A tryptophan in a loop near the end of the target chain is the most distinctive residue of this site, offering a broad ring for a binder to gather around. The target is a head-tail connector protein from Dethiosulfovibrionaceae, and the binder is a helical minibinder of 83 residues. All structures here are modelled, and every verdict on binding is a prediction drawn from them, not a measurement.

Target sequence: MTVTEPITLDEAKAHLRVEFADDDAYISALITAAREYAEAFQNRLIAARTWGEGETAPEGETVEPAGAMERQAMLLLIGHWYANREAVAVGASGSEVPLAATELLYFNRRWPV

Starting binder sequence: SLREEMLEVVEELREIVEEDYRRIKAYIKTLPEEDQEELREDLERIYRRRIRILDEWERKVKEGKAKFKSKEEFRAKLISLMN

Backbone model:
Amino acid sequence: MTVTEPITLDEAKAHLRVEFADDDAYISALITAAREYAEAFQNRLIAARTWGEGETAPEGETVEPAGAMERQAMLLLIGHWYANREAVAVGASGSEVPLAATELLYFNRRWPV
Amino acid sequence: SLREEMLEVVEELREIVEEDYRRIKAYIKTLPEEDQEELREDLERIYRRRIRILDEWERKVKEGKAKFKSKEEFRAKLISLMN
């Protein structure tokens, strides 16, 4: 199963104002982490999944592609974690996510039934 | 009556949608101006979709076309549609 990330590496680097490639693998990991955080926060899938040969898509799961609010929230998360790389690497408890990111994710969260 | 209970469910959910909308709309105004228009458009799209669902089902309830065993079953249906 392959996920198509809603934030591309180039988009994240533009947001971070990073022009060198040295951190490409790290920034790619932050993109994945931001998408996983947003999906967990909203309790829904926001990035397209592609299933390879011999794989079966889970029945009933649907993707609502990330909108502007989710994309901006993910960029804010990436920026926050990149700027606080030392705190995250040390495992600082409750590395606080930006309020702007959680507010932007709030509106389209999946409601409990 | 069940009809009255279902109308109360619609109103309850409408109030939540309206409060969430006001909260996030106000929050967007505090963000950098260059980001606001795209965020507002996204907010408005989701808001209009949810209000349309609530309006359609309110009409169905009033017309006797909403067939449910309980208000809880009806609430679950509406939430599923808005999610």
């Amino acid at each position: 199963m392959t996920v198509t990330e809603p934030i591309t590496l180039d988009e994240a680097k533009a947001h971070l104002r990073v022009e060198f490639a040295d951190d490409d693998a790290y920034i790619s990991a932050l993109i994945t982490a931001a998408r996983e955080y947003a999906e967990a926060f909203q309790n829904r899938l926001i990035a397209a999944r592609t299933w390879g040969e011999g794989e079966t898509a889970p029945e009933g799961e649907t993707v609502e592609p990330a909108g502007a609010m989710e994309r901006q929230a993910m960029l804010l998360l990436i920026g926050h974690w990149y700027a606080n790389r030392e705190a995250v690497a040390v495992g600082a408890s409750g590395s606080e996510v930006p309020l702007a990111a959680t507010e932007l994710l709030y509106f389209n969260r999946r409601w409990p039934v | 009556s069940l009809r009255e209970e279902m109308l109360e469910v619609v109103e309850e959910l409408r109030e939540i949608v309206e409060e969430d909308y006001r909260r996030i709309k106000a929050y967007i105004k505090t963000l950098p101006e260059e980001d606001q228009e795209e965020l507002r458009e996204d907010l408005e799209r989701i808001y209009r979709r949810r209000i349309r669902i609530l309006d359609e089902w309110e009409r169905k309830v009033k017309e006797g076309k909403a067939k449910f065993k309980s208000k809880e079953e009806f609430r679950a249906k509406l939430i599923s549609l808005m999610n």

That tryptophan is the target's W111, surrounded by binder residues including L13, I16, V17, I79 and M82. Nearby, the binder's first two helices flank target F107 and continue toward target M69 and L104. Each design mutates the running best, which at first is the starting binder.

What happens with L to M at position 13, where the first helix's leucine rests against target W111?

Result: The design is predicted to bind much more weakly. Methionine still meets W111, although binder D20 loses its contact with target Y106. A branched leucine may fit the ring more snugly than a flexible methionine.

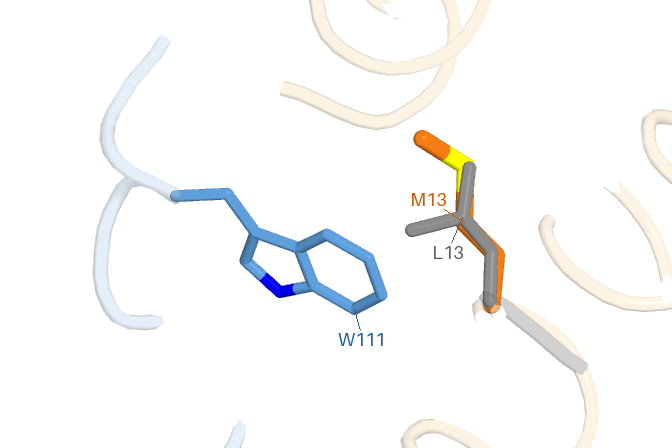
L to M at position 13 beside target W111, with the old side chain gray, the new one orange and target residues blue. Throughout, dashed lines are the polar contacts of just the one model drawn; only those that persist from model to model count as bonds in the text.

Binder R49, on the second helix, only grazes target E64 and N108. What does R to Y at position 49 do?

Result: It ranks lower. The tyrosine finds no steady partner, and two contacts disappear elsewhere: binder D20 with target Y106, and the hydrogen bond from binder Y27 to target A100. The contacts do not show how so peripheral a mutation has this reach.

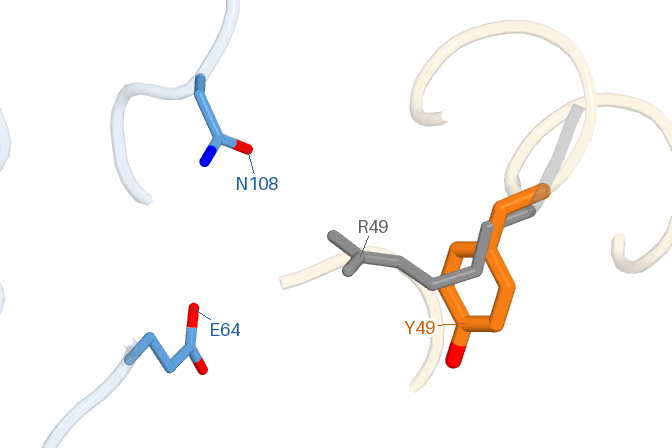
R to Y at position 49, with target E64 and N108.

How does I to L at position 24 fare, given that this first-helix isoleucine lies against target Y106 and F107?

Result: Predicted affinity is about unchanged, and the starting binder stays. Leucine keeps F107 and trades Y106 for target M69, while binder D20, Y21 and Y27 each give up an interaction. The gains and losses plausibly cancel.

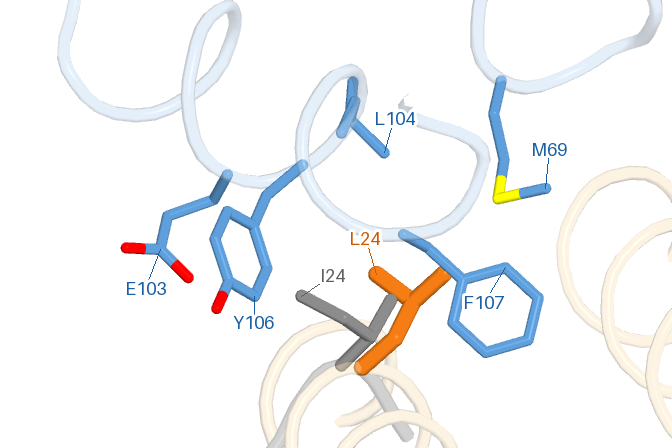
I to L at position 24, with target M69, L104, Y106 and F107.

What if L to G at position 13 comes with Y to F at position 47? The leucine sits on target W111, while the tyrosine, on the second helix, just brushes target F107.

Result: The pair ranks far lower, and the binder cannot be placed reliably on the target. Glycine removes a nonpolar side chain and tends to loosen helices, which makes it a suspect, but the two effects cannot be separated.

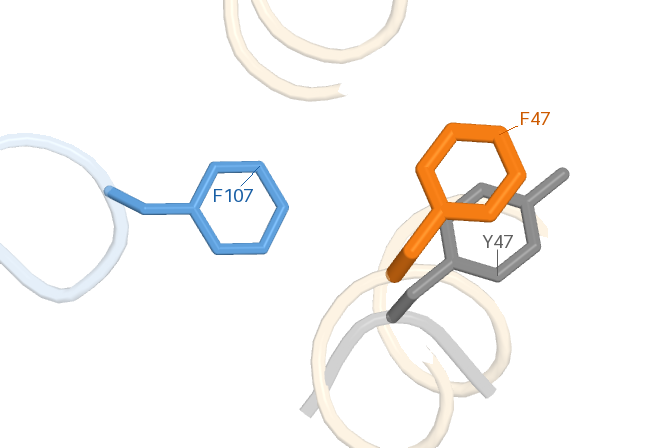
Y to F at position 47, with target F107.

Binder Y27, on the first helix, lies against target A100 and E103 and hydrogen bonds to the A100 backbone. What follows from Y to F at position 27, which removes the hydroxyl?

Result: The design is predicted to bind more tightly and becomes the running best, so F27 is carried forward. The ring keeps both neighbours without the hydrogen bond. Perhaps that bond does not repay the cost of taking a hydroxyl out of water.

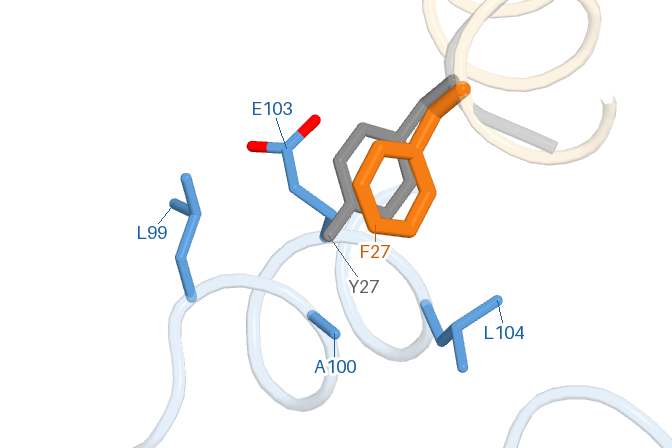
Y to F at position 27, with target L99, A100, E103 and L104.

What about D to E at position 20 together with I to K at position 46? On the first helix, D20 touches target Y106 and F107 and forms a salt bridge with target R109. On the second, I46 meets target F107 and N108.

Result: Predicted affinity decreases sharply, and no dependable model of the complex emerges. Lengthening an acid on one side of F107 while adding a charge on the other may disturb the packing around its ring.

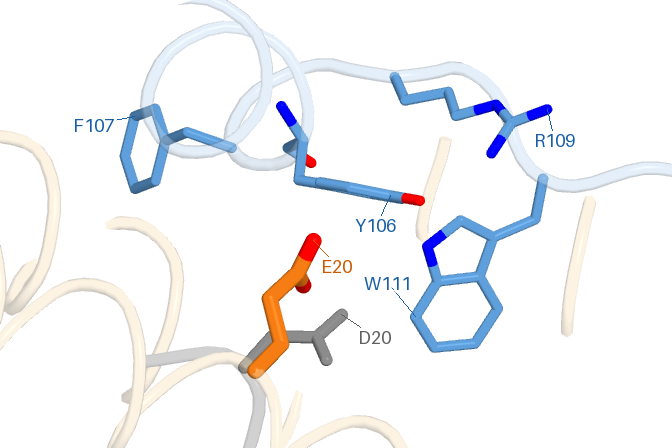
D to E at position 20, with target Y106, F107, R109 and W111.

How does the second helix take D to H at position 35 with D to L at position 42? D35 hardly reaches target Q72. D42 nestles against target G67, A68 and M69 and hydrogen bonds to the backbone of the last two, though it lies near the like charge of target E70.

Result: The mutations are predicted to be very harmful, leaving the binder's placement uncertain. Leucine removes the charge repulsion but cannot make those hydrogen bonds, which may matter more. The histidine could also contribute.

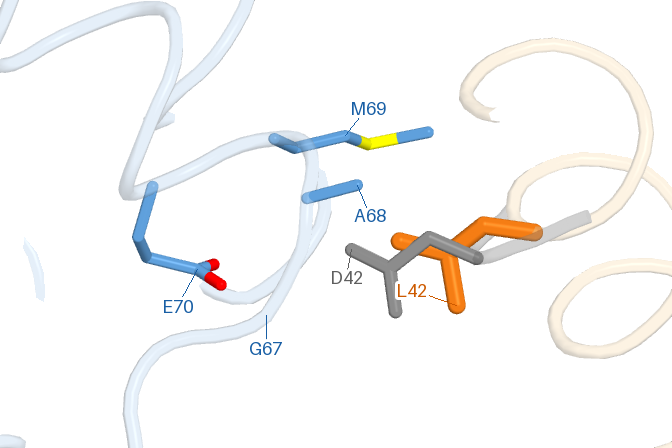
D to L at position 42, with target G67, A68, M69 and E70.

Binder I46 contacts target F107 and N108. What comes of I to M at position 46, which keeps the side chain nonpolar?

Result: This design ranks far lower. Methionine holds F107 but loses N108, and binder R23, L31 and D42 lose contact with target Y106, L104 and G67, respectively. Nonpolar character alone is apparently not enough here.

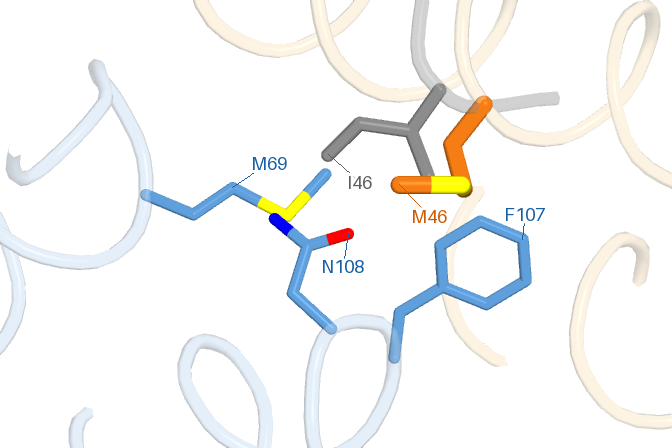
I to M at position 46, with target M69, F107 and N108.

What if two acids become nonpolar, through D to A at position 20 and D to L at position 42? The first pairs with target R109 beside Y106 and F107, and the second bonds to the target backbone at A68 and M69.

Result: Binding is predicted to be much weaker, with no trustworthy arrangement of the two chains. Losing polar anchors on both helices is a likely cause, although neither loss is tested alone.

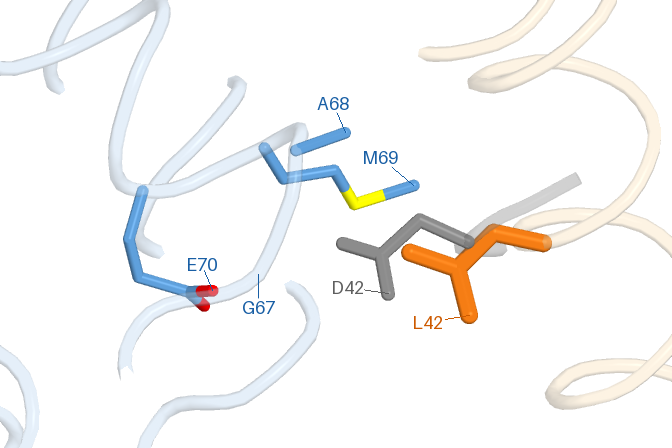
D to L at position 42, beside the target stretch from G67 to E70.

Binder F27 leans on target A100 and E103, while binder D35 skims target Q72. Where do F to I at position 27 and D to A at position 35 lead?

Result: Together they are predicted to impair binding greatly. Isoleucine keeps the ring's partners and adds target L104, and alanine still skims Q72. Contacts shift elsewhere, with binder I24 gaining L104 and binder L39 losing it. A flat ring may support the surrounding packing better, but the alanine's share is unknown.

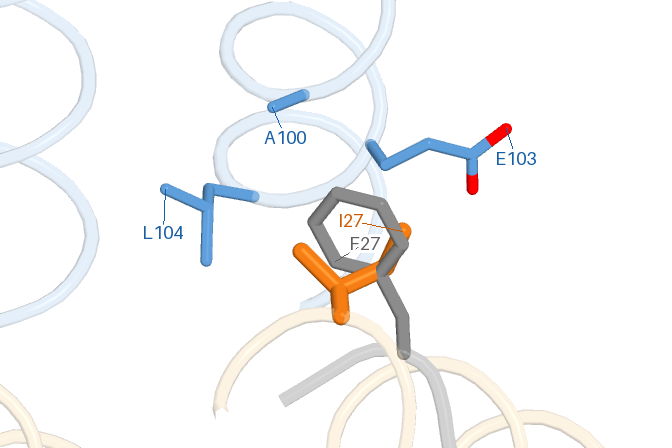
F to I at position 27, with target A100, E103 and L104.

What happens when I to L at position 24 is joined by I to R at position 46? Both isoleucines touch target F107, with the first also meeting target Y106 and the second target N108.

Result: Predicted affinity increases, and both mutations join F27 in the running best. L24 lies against target M69, L104 and F107. R46 keeps F107 and N108, adds M69 and forms a salt bridge with target E70. Arginine probably suits this spot because its long stem covers nonpolar surface while its tip reaches the acid. The leucine made little difference in the starting binder, but the arginine is never tried alone, so the credit belongs to the pair.

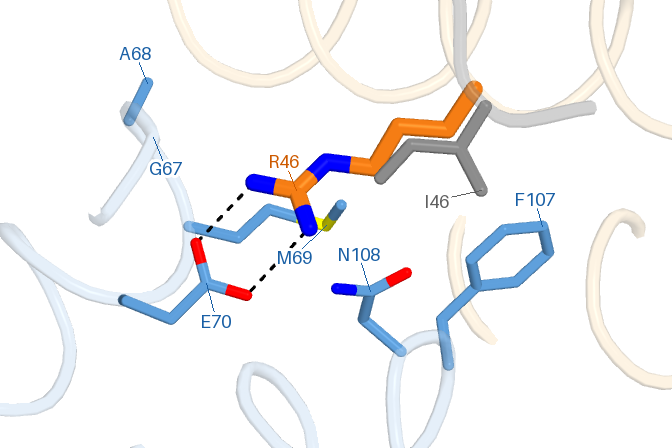
I to R at position 46, with target M69, E70, F107 and N108.

In this running best, D20 touches target F107 and pairs with target R109. What does D to E at position 20 do by itself?

Result: It is predicted to be harmless, ranking about level, and is not kept. Glutamate preserves both interactions and picks up target Y106 as binder R23 lets go of it. The salt bridge seems to accept either length of acid.

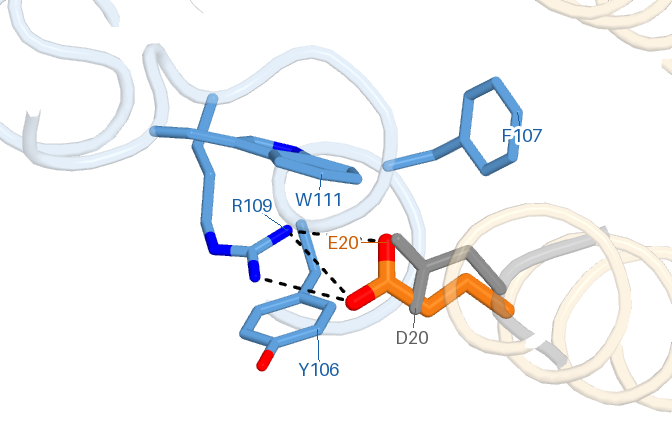
D to E at position 20, with target Y106, F107, R109 and W111.

And if D to E at position 20 comes with R to K at position 46? D20 meets target F107 and R109, while R46 spans target M69, F107 and N108 and pairs with target E70.

Result: The design ranks far lower. Lysine hydrogen bonds to the F107 backbone but lacks arginine's packing and salt bridge, and E20 loses R109, only grazing target Y106 and W111. Since glutamate alone is tolerated, the lysine is implicated, at least in this pairing. Positive charge seems a poor substitute for arginine's reach and flat tip.

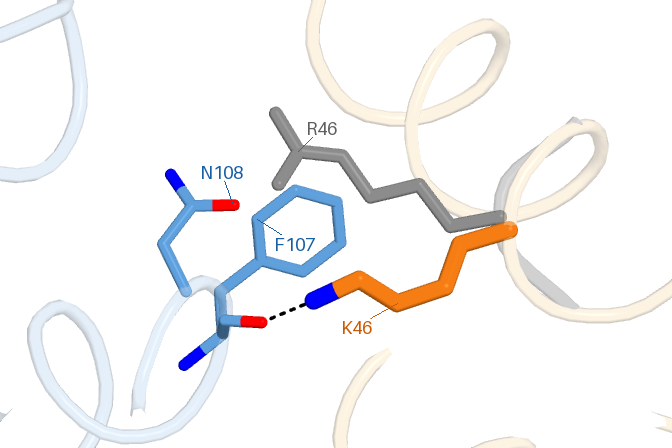
R to K at position 46, with target F107 and N108 and the old binder laid onto the new pose.

Binder R23, on the first helix, forms a salt bridge with target E103 and lies along target Y106. What is the effect of R to Y at position 23?

Result: Predicted affinity decreases steeply. Tyrosine touches E103 and hydrogen bonds to it, but the charge pairing and the Y106 contact are gone. Binder D20 also loses its bridge to target R109, and binder L24 loses target L104. A neutral hydrogen bond apparently cannot sustain this charged edge of the interface.

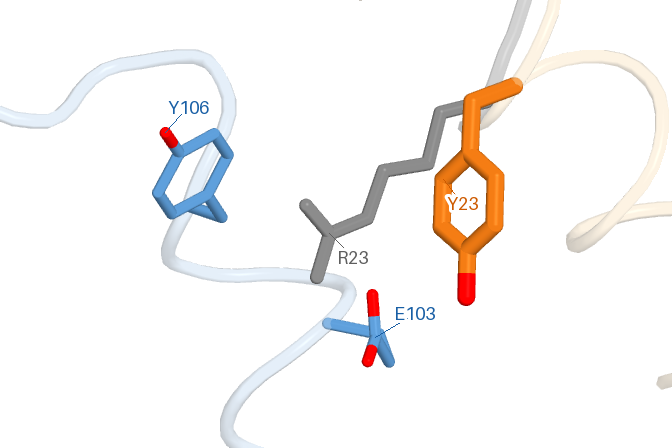
R to Y at position 23, with target E103 and Y106.

How does D to E at position 20 combine with Y to F at position 47? The aspartate engages target F107 and R109, and the tyrosine has only a glancing contact with F107.

Result: The design ranks about the same, so the running best stands. E20 keeps its partners and adds target Y106, while F47 remains at the margin. The hydroxyl at position 47 seems dispensable, which adds to the suspicion on glycine in the earlier pairing with position 13.

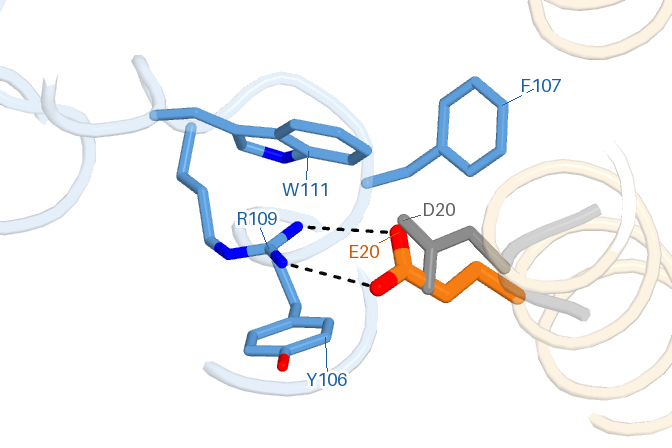
D to E at position 20, among target Y106, F107, R109 and W111.

Binder L31, in the loop after the first helix, now only brushes target A100 and L104. What does L to D at position 31 bring?

Result: The mutation is predicted to impair binding. Aspartate makes no lasting contact, and binder R50 loses its hydrogen bond to target N108. A charge may be unwelcome beside this nonpolar patch, though that does not explain the distant loss.

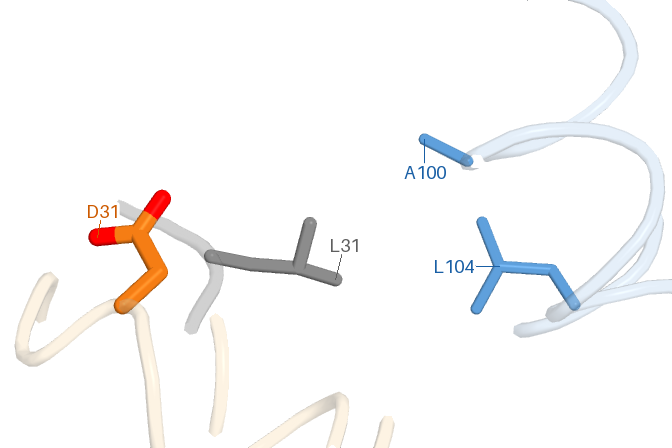
L to D at position 31, with target A100 and L104.

What about D to L at position 35, where the aspartate scarcely meets target Q72?

Result: Predicted affinity holds about steady, and the mutation is not adopted. Leucine settles against Q72, while binder R23 loses target Y106. Extra contact at this rim may simply be worth little.

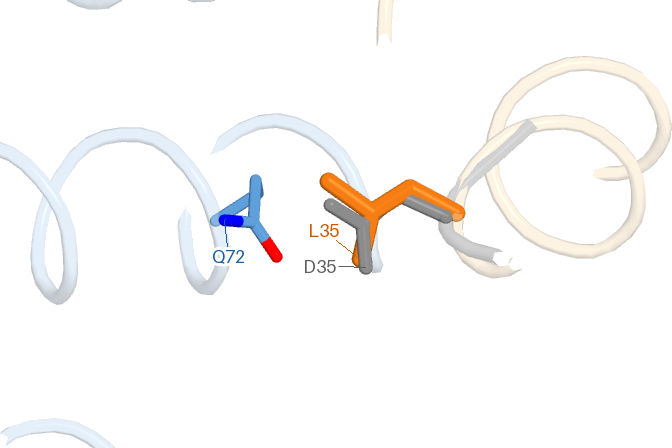
D to L at position 35, with target Q72.

What does L to M at position 13 do alongside D to E at position 20? The leucine rests on target W111, and the aspartate meets target F107 and R109.

Result: The design is predicted to bind more weakly. M13 still touches W111, and E20 keeps its salt bridge while taking over target Y106 from binder R23. Methionine is the likelier cause, given how each mutation fares alone, although the contacts do not reveal why.

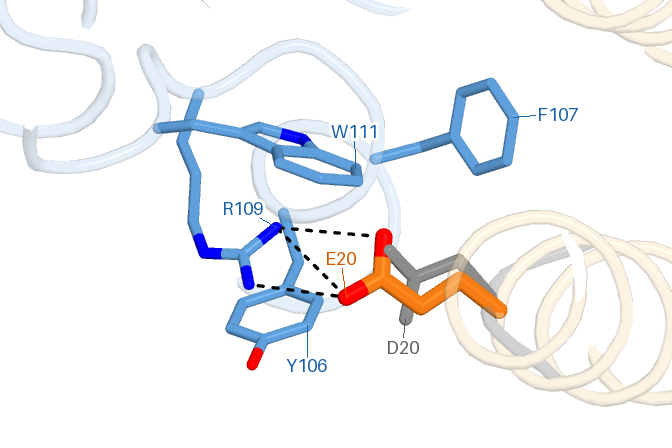
D to E at position 20, near target Y106, F107, R109 and W111.

The best design overall carries I to L at position 24, Y to F at position 27 and I to R at position 46. It ranks higher than the starting binder, and its interface is modelled with confidence.

Final binder sequence: SLREEMLEVVEELREIVEEDYRRLKAFIKTLPEEDQEELREDLERRYRRRIRILDEWERKVKEGKAKFKSKEEFRAKLISLMN

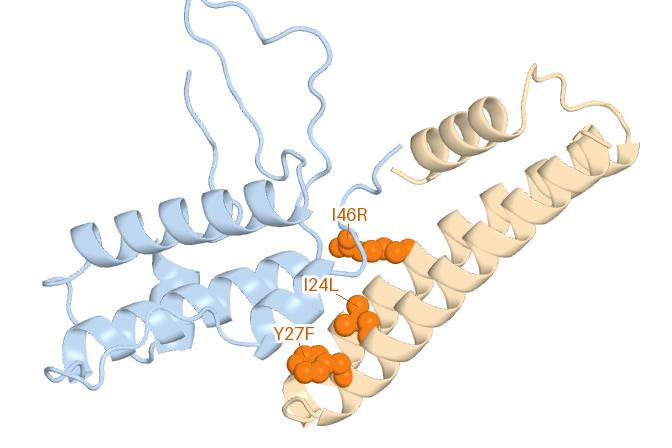
The final complex, with the target pale blue, the binder pale orange and the side chains that differ from the start as orange spheres.

So what does this target want from a binder? The predictions favor a nonpolar cradle for target W111, built from binder L13, I16, V17, I79 and M82, with leucine preferred at position 13. They favor aliphatic side chains at binder positions 24, 39 and 43 over the patch formed by target M69, L104 and F107, and a phenylalanine at position 27 against target A100 and E103. Several of these positions are never mutated, so their roles rest on modelled contacts alone.

Around that core, the predictions favor well-placed polar groups on the binder: an acid of either length at position 20 for target R109, arginine at 23 for target E103, and arginine at 46, together with leucine at 24, reaching target E70. Binder D42 and R50 hydrogen bond to the target backbone, while positions 35 and 47 appear to allow some freedom. The predictions argue against methionine at 13 or 46, tyrosine at 23 or 49, and aspartate at 31. On the less direct evidence of paired mutations, they also disfavor glycine at 13, alanine at 20, isoleucine at 27, leucine at 42 and lysine at 46.